Editing a nanobody against a DUF3144 domain-containing protein

The target was a DUF3144 domain-containing protein from Gammaproteobacteria.

Target sequence: MSEEKQKTPFFDLADRYINLANELAQKEGTADAGTALRYAAARYNTFEASLSTKDLSGDHEKMIDMLCDDFREMLKVNMKDYIQRIAANN

Starting nanobody, numbered sequentially along the chain: EVQLVESGGGLVQTGGSLRLSCTASGSISKFLVMGWYRQVPGTQYELVAGINRLGLTNYEDSVKGRFTISRDNAKNTLYLQMNSLKPEDTGMYYCAGEYVSNREASWGQGTQVTVSS

Predicted complex (target, then binder):
Amino acid sequence: MSEEKQKTPFFDLADRYINLANELAQKEGTADAGTALRYAAARYNTFEASLSTKDLSGDHEKMIDMLCDDFREMLKVNMKDYIQRIAANN
Amino acid sequence: EVQLVESGGGLVQTGGSLRLSCTASGSISKFLVMGWYRQVPGTQYELVAGINRLGLTNYEDSVKGRFTISRDNAKNTLYLQMNSLKPEDTGMYYCAGEYVSNREASWGQGTQVTVSS
């Protein structure tokens, strides 16, 4: 089957954000770039939440919980990957 | 590890309607993003419609106003309602998504949609 079946635009889009963060870290310092990225994600996810409901005030706590749970799981997966990479390269 | 299975394809006349379903072996609510893709064999997959965890949707220009993506967490199912079908909508339709614990997309095996003149 073609390579296209195994790809969606999701990870390519994520890589574009990561590449920008790397560029900014060279100019602004690693701590500022990474922290700004976390803030930008929070702000943009809030914007998306505001578009997805007619009652943001009533829905916001469960939306926050969902987004935080997702981020927690994404961190776990990426931490596992980095631990394995470090072990394999030693 | 999470399997996706599509159904609801078939042969339909121009102007007709079909509803595609996609069920997951794991909880559909744990997909970060899901979408419907279509392909004529030998070509690249084309995103038809997408939906994220917040329920925000996006559509390919050629299907806007005709197709509606939705998901029903209680039934563990992603849907694509296809109205006003045209011959150019013919293709193999796949659901795909990024499960929260996975680093790769999950893909179904596809369901054929054929729209006759």
């Amino acid at each position: 089957m073609s390579e296209e079946k195994q790809k969606t635009p999701f990870f390519d889009l994520a890589d574009r954000y990561i590449n920008l963060a790397n560029e900014l870290a060279q100019k602004e310092g690693t701590a500022d770039a990474g922290t700004a990225l976390r803030y930008a994600a929070a702000r943009y996810n809030t914007f998306e939440a505001s578009l997805s409901t007619k009652d943001l005030s009533g829905d916001h706590e469960k939306m926050i919980d969902m987004l935080c749970d997702d981020f927690r799981e994404m961190l776990k997966v990426n931490m596992k990957d980095y631990i394995q990479r470090i072990a394999a390269n030693n | 590890e999470v399997q996706l299975v599509e159904s609801g394809g078939g042969l339909v006349q121009t102007g007709g309607s079909l509803r595609l379903s996609c069920t997951a072996s794991g909880s559909i609510s744990k997909f970060l993003v899901m979408g419907w893709y279509r392909q004529v064999p030998g070509t690249q997959y084309e995103l038809v419609a997408g939906i994220n965890r917040l329920g925000l949707t996006n559509y390919e220009d050629s299907v806007k106003g005709r197709f509606t993506i939705s998901r029903d967490n209680a039934k563990n199912t992603l849907y694509l309602q296809m109205n006003s079908l045209k011959p150019e909508d013919t293709g193999m339709y796949y659901c795909a998504g990024e499960y929260v614990s996975n680093r790769e997309a999950s893909w179904g095996q596809g369901t054929q949609v054929t729209v006759s003149s």

All structures and effects on binding described here were computed with a model, and none was measured.

The first variant carried A105D in the nanobody's CDR3, where the alanine only grazed target T8 and F11. Predicted affinity increased, and this became the baseline. The aspartate lay against T8 and hydrogen-bonded to it, including to its backbone. In the nanobody framework, Y45 gained a hydrogen bond to target Q6, and W107 traded contact with target K5 for K7. A short hydrogen-bond acceptor probably helped anchor this loop near the target's N-terminus, which a methyl group could not do.

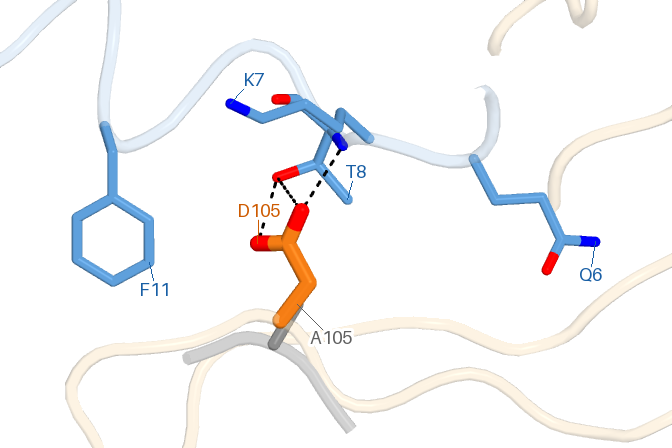
A105D near target Q6, K7, T8 and F11, with the old side chain in gray, the new one in orange and target residues in blue. Only one of the repeated predictions is pictured each time, with dashes for its possible hydrogen bonds; only those that persist from model to model count as bonds in the text.

Next, L32G in CDR1 was paired with S101T in CDR3. L32 had rested against D70 and M74 on a target helix, while S101 just reached target V77. The pair was strongly disfavored by the calculation, and the model could no longer place the nanobody reliably. Glycine may have left the methionine without a hydrophobic partner and loosened CDR1, although the threonine could also have contributed.

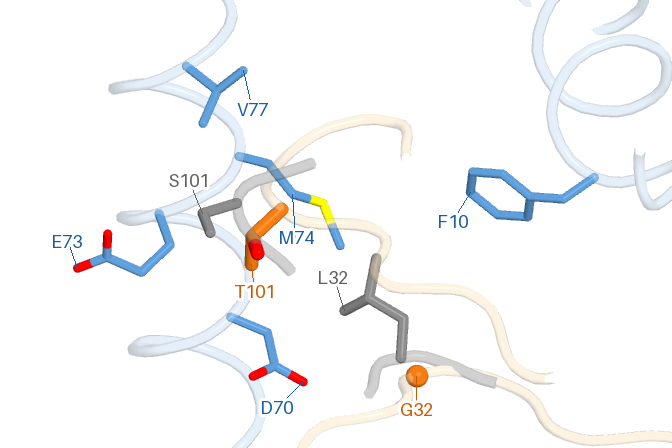
L32G and S101T, with target F10, D70, E73, M74 and V77.

A96E and E104I altered two CDR3 residues at the margin of the interface, A96 brushing target T8 and E104 brushing target F11. Predicted affinity decreased sharply, and no dependable complex emerged. Such light contacts do not explain the loss. A new charge at 96 or a branched hydrophobe at 104 might have disturbed the loop itself.

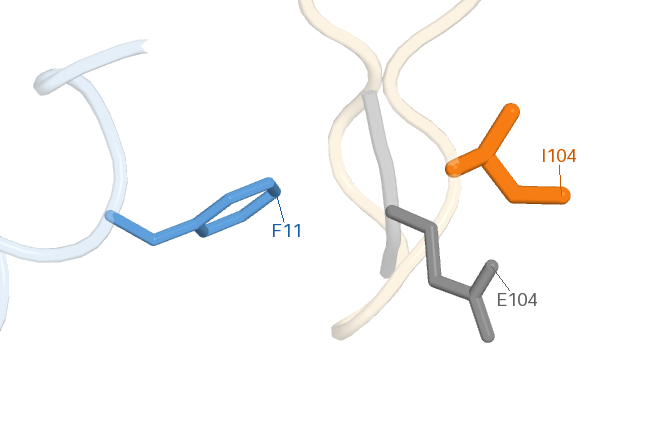
E104I beside target F11.

Another variant combined L54R in CDR2 with E104V, again replacing the glutamate near target F11. In the baseline, L54 nestled among target E48, A49, M63, M66 and L67, and its backbone hydrogen-bonded to target S52. The combination was predicted to be highly deleterious and left the binding mode uncertain. Arginine plausibly fitted poorly in this largely nonpolar patch, even with E48 nearby. However, this variant and the previous one both lacked E104, so the cause could not be assigned to position 54.

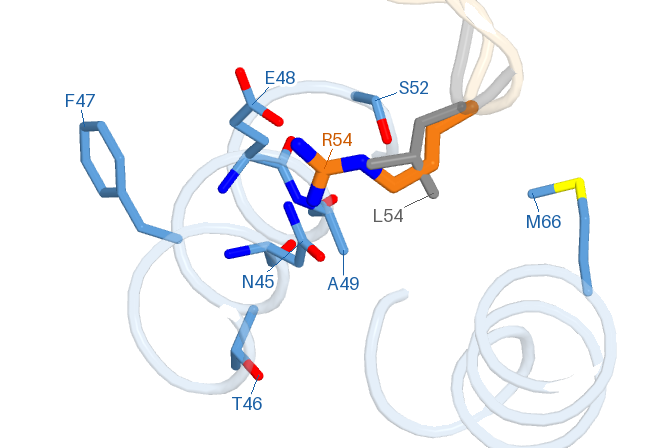
L54R laid onto the earlier design's pose, with target N45, T46, F47, E48, A49, S52 and M66.

Y99H changed a CDR3 tyrosine that had no persistent contact with the target. The edit was predicted to be neutral and was not kept. Histidine likewise stayed clear of the target, although nanobody D105 picked up a contact with target F11. The choice between these two rings apparently mattered little to the interface.

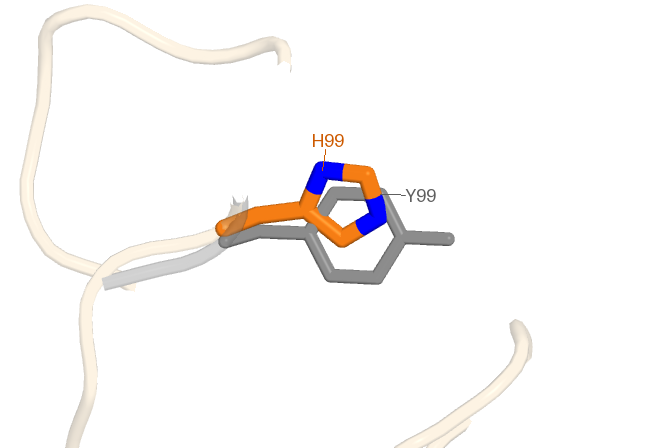
Y99H, with no target residue close enough to be drawn.

Further along CDR3, N102Y replaced an asparagine that made only glancing contact with target F11. Predicted affinity fell steeply, and the model found no convincing way to dock the variant. The asparagine's marginal contact offered no explanation for an effect of this size.

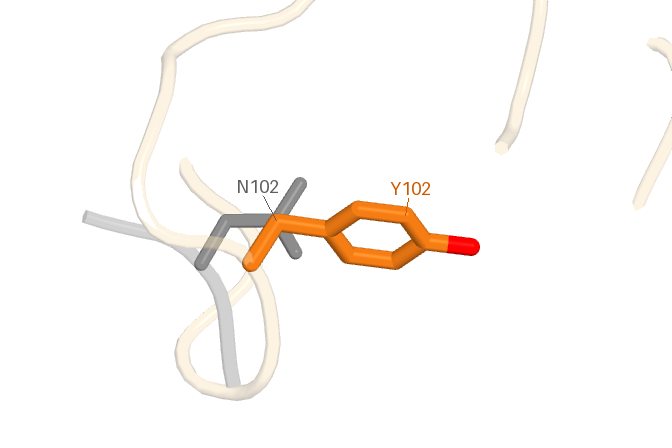
N102Y, with no target residue near enough to be shown.

R53F tested the CDR2 arginine that lay against target M66 and D70 and formed a salt bridge with the latter. The calculation strongly disfavored it, returning no trustworthy complex. Phenylalanine might suit a methionine neighbor, but it cannot pair with a carboxylate. Arginine offers both an aliphatic stem and a charged tip, and this site probably needed that combination.

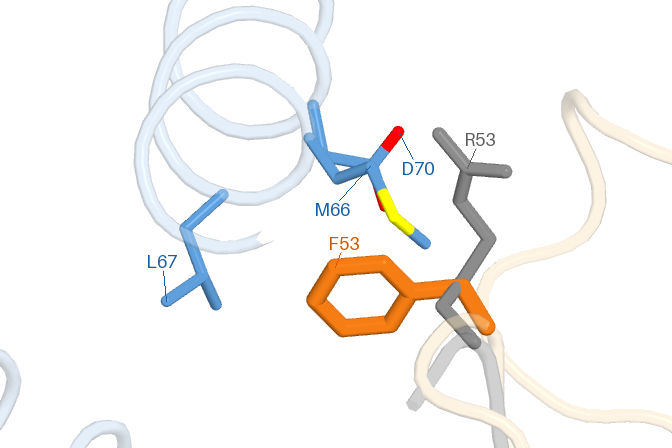
R53F with target M66, L67 and D70.

L32R returned to the CDR1 leucine that contacted target D70 and M74, this time as a single edit. The result was a large decrease in predicted affinity, with no well-defined pose. Although arginine could in principle pair with D70, nanobody R53 already did so. Losing a compact hydrophobic partner for M74 was a likely cost, which would also fit the earlier glycine variant.

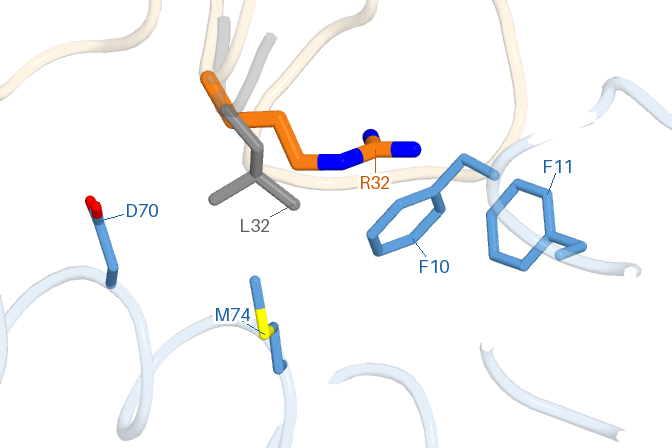
L32R with target F10, F11, D70 and M74.

The neighboring CDR1 residue, which leaned on target F10, was lengthened by V33M. Predicted affinity was essentially unchanged, and the baseline stayed as it was. Methionine kept the F10 contact, while nanobody L54 lost its backbone hydrogen bond to target S52. The aromatic ring seemed to accept a longer, flexible hydrophobe without any benefit from the extra reach.

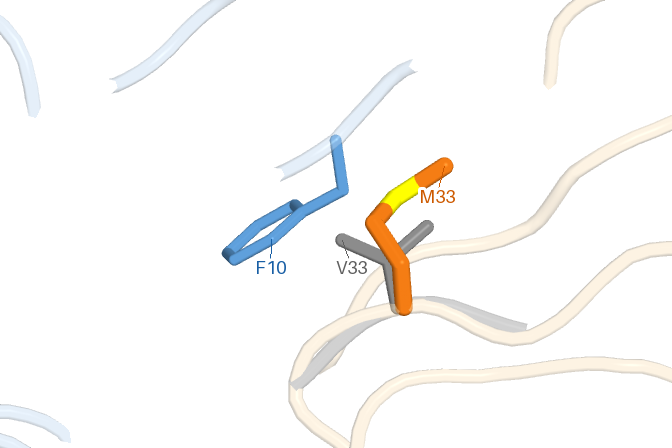
V33M against target F10.

Both CDR1 positions were then edited together as L32H and V33L, replacing the residues that met target D70 and M74 and target F10, respectively. This was predicted to be severely deleterious, and the nanobody's placement became unreliable. The more polar histidine was the likelier cause, since every variant lacking L32 had fared badly and position 33 had tolerated methionine. Still, branched leucine is shaped differently from methionine and was not tested alone.

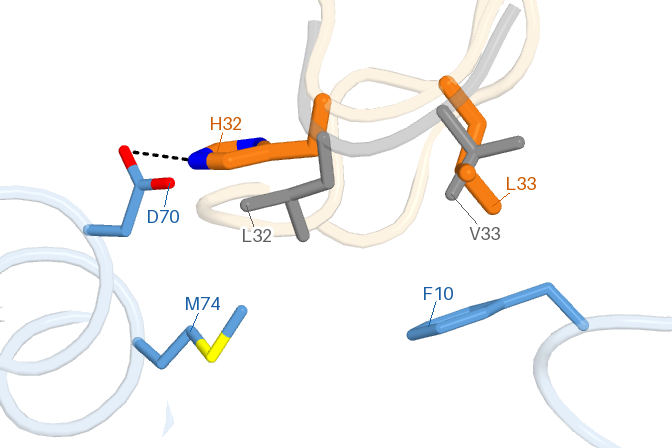
L32H and V33L, with target F10, D70 and M74.

In CDR3, E98I was combined with Y99H. E98 had hydrogen-bonded to target T8 and lain against target F10 and F11, whereas Y99 had no lasting contact. The calculation favored the pair, and both edits joined A105D in the new baseline. I98 gave up the hydrogen bond but retained contact with both phenylalanines, and H99 remained away from the target. Because Y99H alone had been neutral, the gain most likely came from E98I. Isoleucine presumably suited the aromatic patch better than a carboxylate, which is costly to strip of water, and D105 was already there to hydrogen-bond with T8.

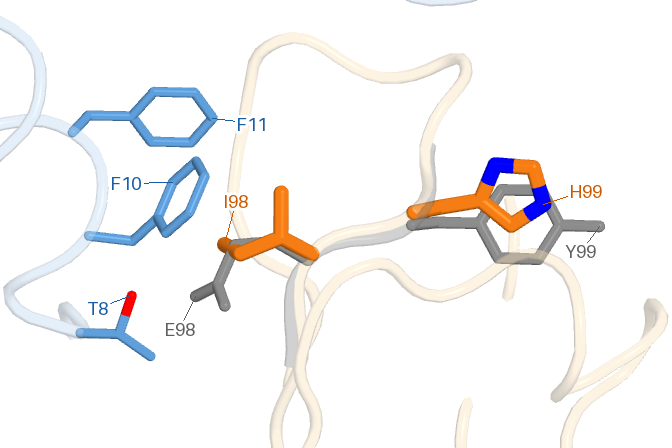
E98I and Y99H, with target T8, F10 and F11.

A96Q and N102L revisited the CDR3 residues that skimmed target T8 and F11, respectively. Predicted affinity decreased, so neither was retained. Q96 made fuller contact with T8, but L102 had no consistent target contact and nanobody W107 lost its contact with target K7. Glutamine may have crowded the target's N-terminal loop, in keeping with the poor showing of the A96E variant, though neither edit at 96 was tested alone.

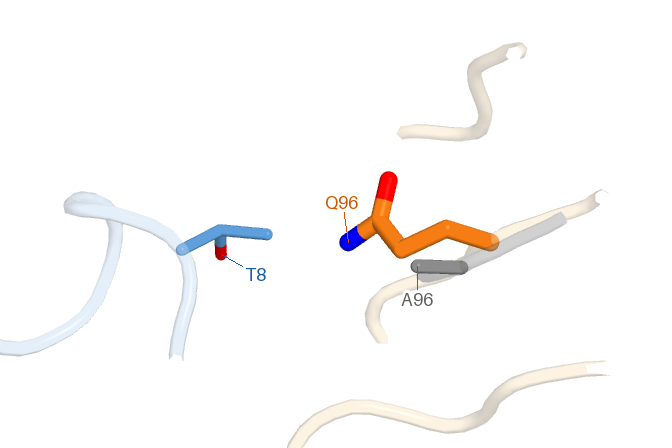
A96Q next to target T8.

D105Q replaced the CDR3 aspartate that sat against target T8 and hydrogen-bonded to it, backbone included. This edit was heavily disfavored by the calculation. Glutamine still touched T8 and formed a hydrogen bond with it, but the bond to the backbone disappeared. Framework contacts went too: nanobody Y37 with target T8, Y45 with Q6, and W107 with K7. The longer, neutral amide probably could not hold the target loop in the same position, suggesting that aspartate's length, charge or both mattered.

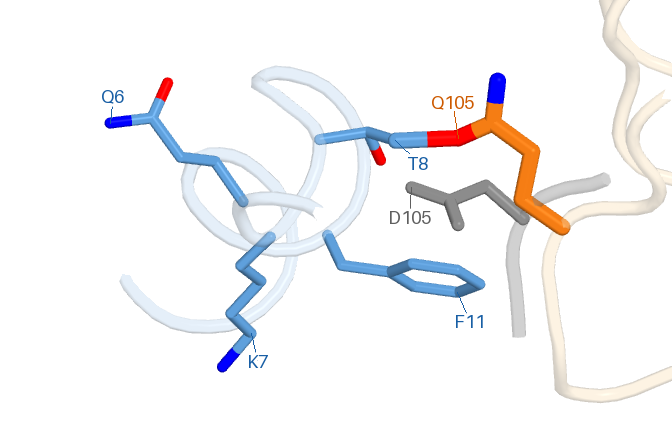
D105Q with target Q6, K7, T8 and F11.

L54V in CDR2 was tried with R103I in CDR3. L54 had contacted target E48, A49, M63 and M66, with a backbone hydrogen bond to S52. R103 had lain along target V77 and D81, forming a salt bridge with D81 despite the like charge of target R85 nearby. Together the edits were predicted to be deleterious. V54 kept the backbone bond but no longer reached M63, I103 retained only V77, and nanobody L56 lost contact with target S52. New hydrogen bonds from nanobody N52 to target E48 and from W107 to the target Q6 backbone did not compensate. Either the smaller hydrophobe or the missing salt bridge could have been responsible.

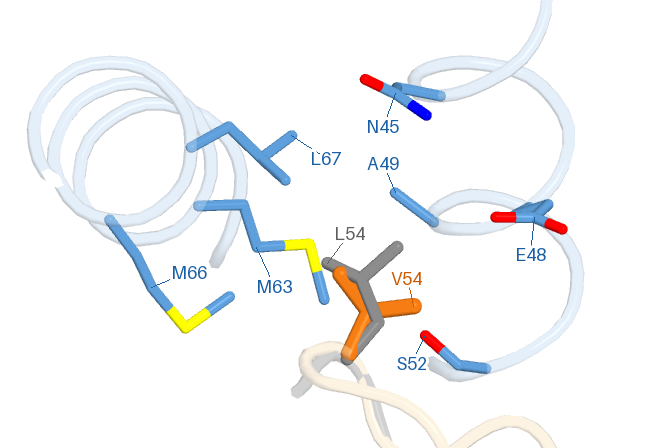
L54V with target N45, E48, A49, S52, M63, M66 and L67.

L54M altered the same CDR2 leucine, with its contacts around target A49 and M66, and was accompanied by N102F at the CDR3 position grazing target F11. Predicted affinity stayed about level, and the pair was not adopted. M54 contacted target N45, E48, A49 and L67, giving up M63, M66 and the backbone bond to S52, while F102 still only brushed F11. The patch around 54 seemed able to accommodate another sizable hydrophobe in a different arrangement. Unless the two edits offset each other, ring size alone could not account for the earlier N102Y result.

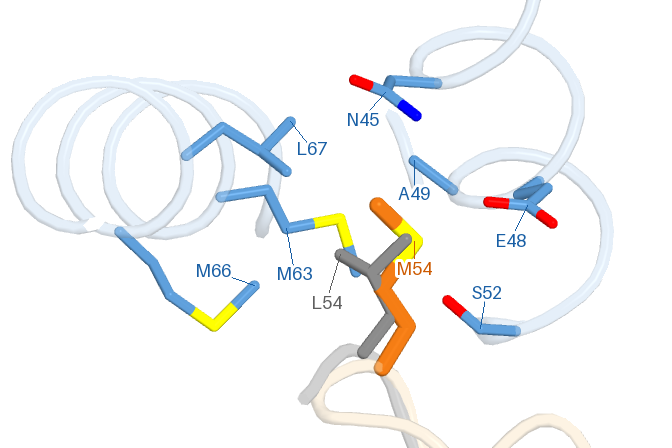
L54M with target N45, E48, A49, S52, M63, M66 and L67.

R103W changed only the CDR3 arginine that contacted target V77 and formed the salt bridge with D81. Predicted affinity decreased, and the baseline was retained. Tryptophan covered target V77, N78 and D81, but the salt bridge was gone and nanobody L56 again lost target S52. As the isoleucine variant had hinted, nonpolar contact here apparently could not substitute for the charge pair, even though it removed the like-charge encounter with target R85.

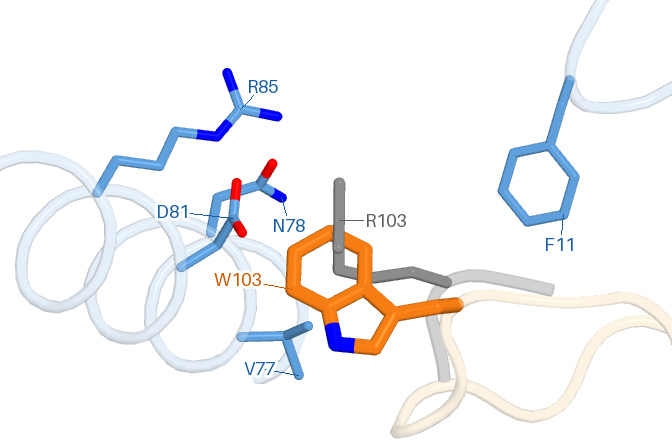
R103W with target F11, V77, N78, D81 and R85.

The best design overall carried A105D, E98I and Y99H. Its predicted affinity was far higher than that of the starting nanobody, and its interface was modelled with moderate confidence.

Final sequence: EVQLVESGGGLVQTGGSLRLSCTASGSISKFLVMGWYRQVPGTQYELVAGINRLGLTNYEDSVKGRFTISRDNAKNTLYLQMNSLKPEDTGMYYCAGIHVSNREDSWGQGTQVTVSS

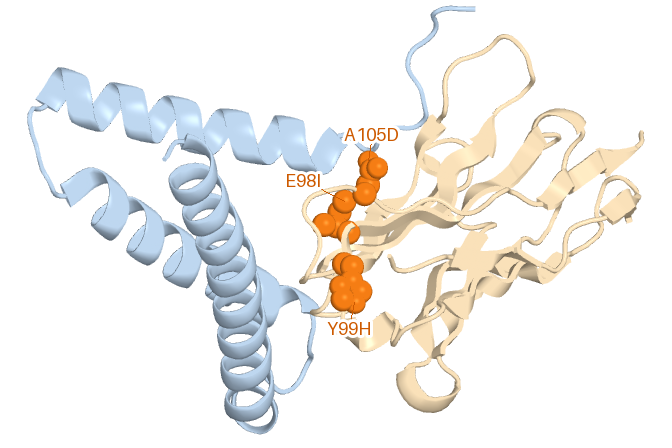
The final complex, with the target in pale blue, the nanobody in pale orange and the side chains that differ from the start as orange spheres.

For this target, the predictions favored a short acidic side chain at nanobody position 105 to engage T8 and its backbone, with framework Y37, Y45 and W107 lining the target's Q6 to T8 loop. They favored hydrophobes on the nonpolar patches: isoleucine at 98 against F10 and F11, valine or methionine at 33 against F10, leucine at 32 against M74, and leucine or perhaps methionine at 54 near A49. Arginines at 53 and 103 were preferred as partners for target D70 and D81. The calculations argued against replacing L32, exchanging either salt bridge for nonpolar bulk, or putting glutamine at 105 or tyrosine at 102. Larger residues at 96, branched hydrophobes at 104 and arginine at 54 also looked unfavorable, but that evidence came only from paired edits.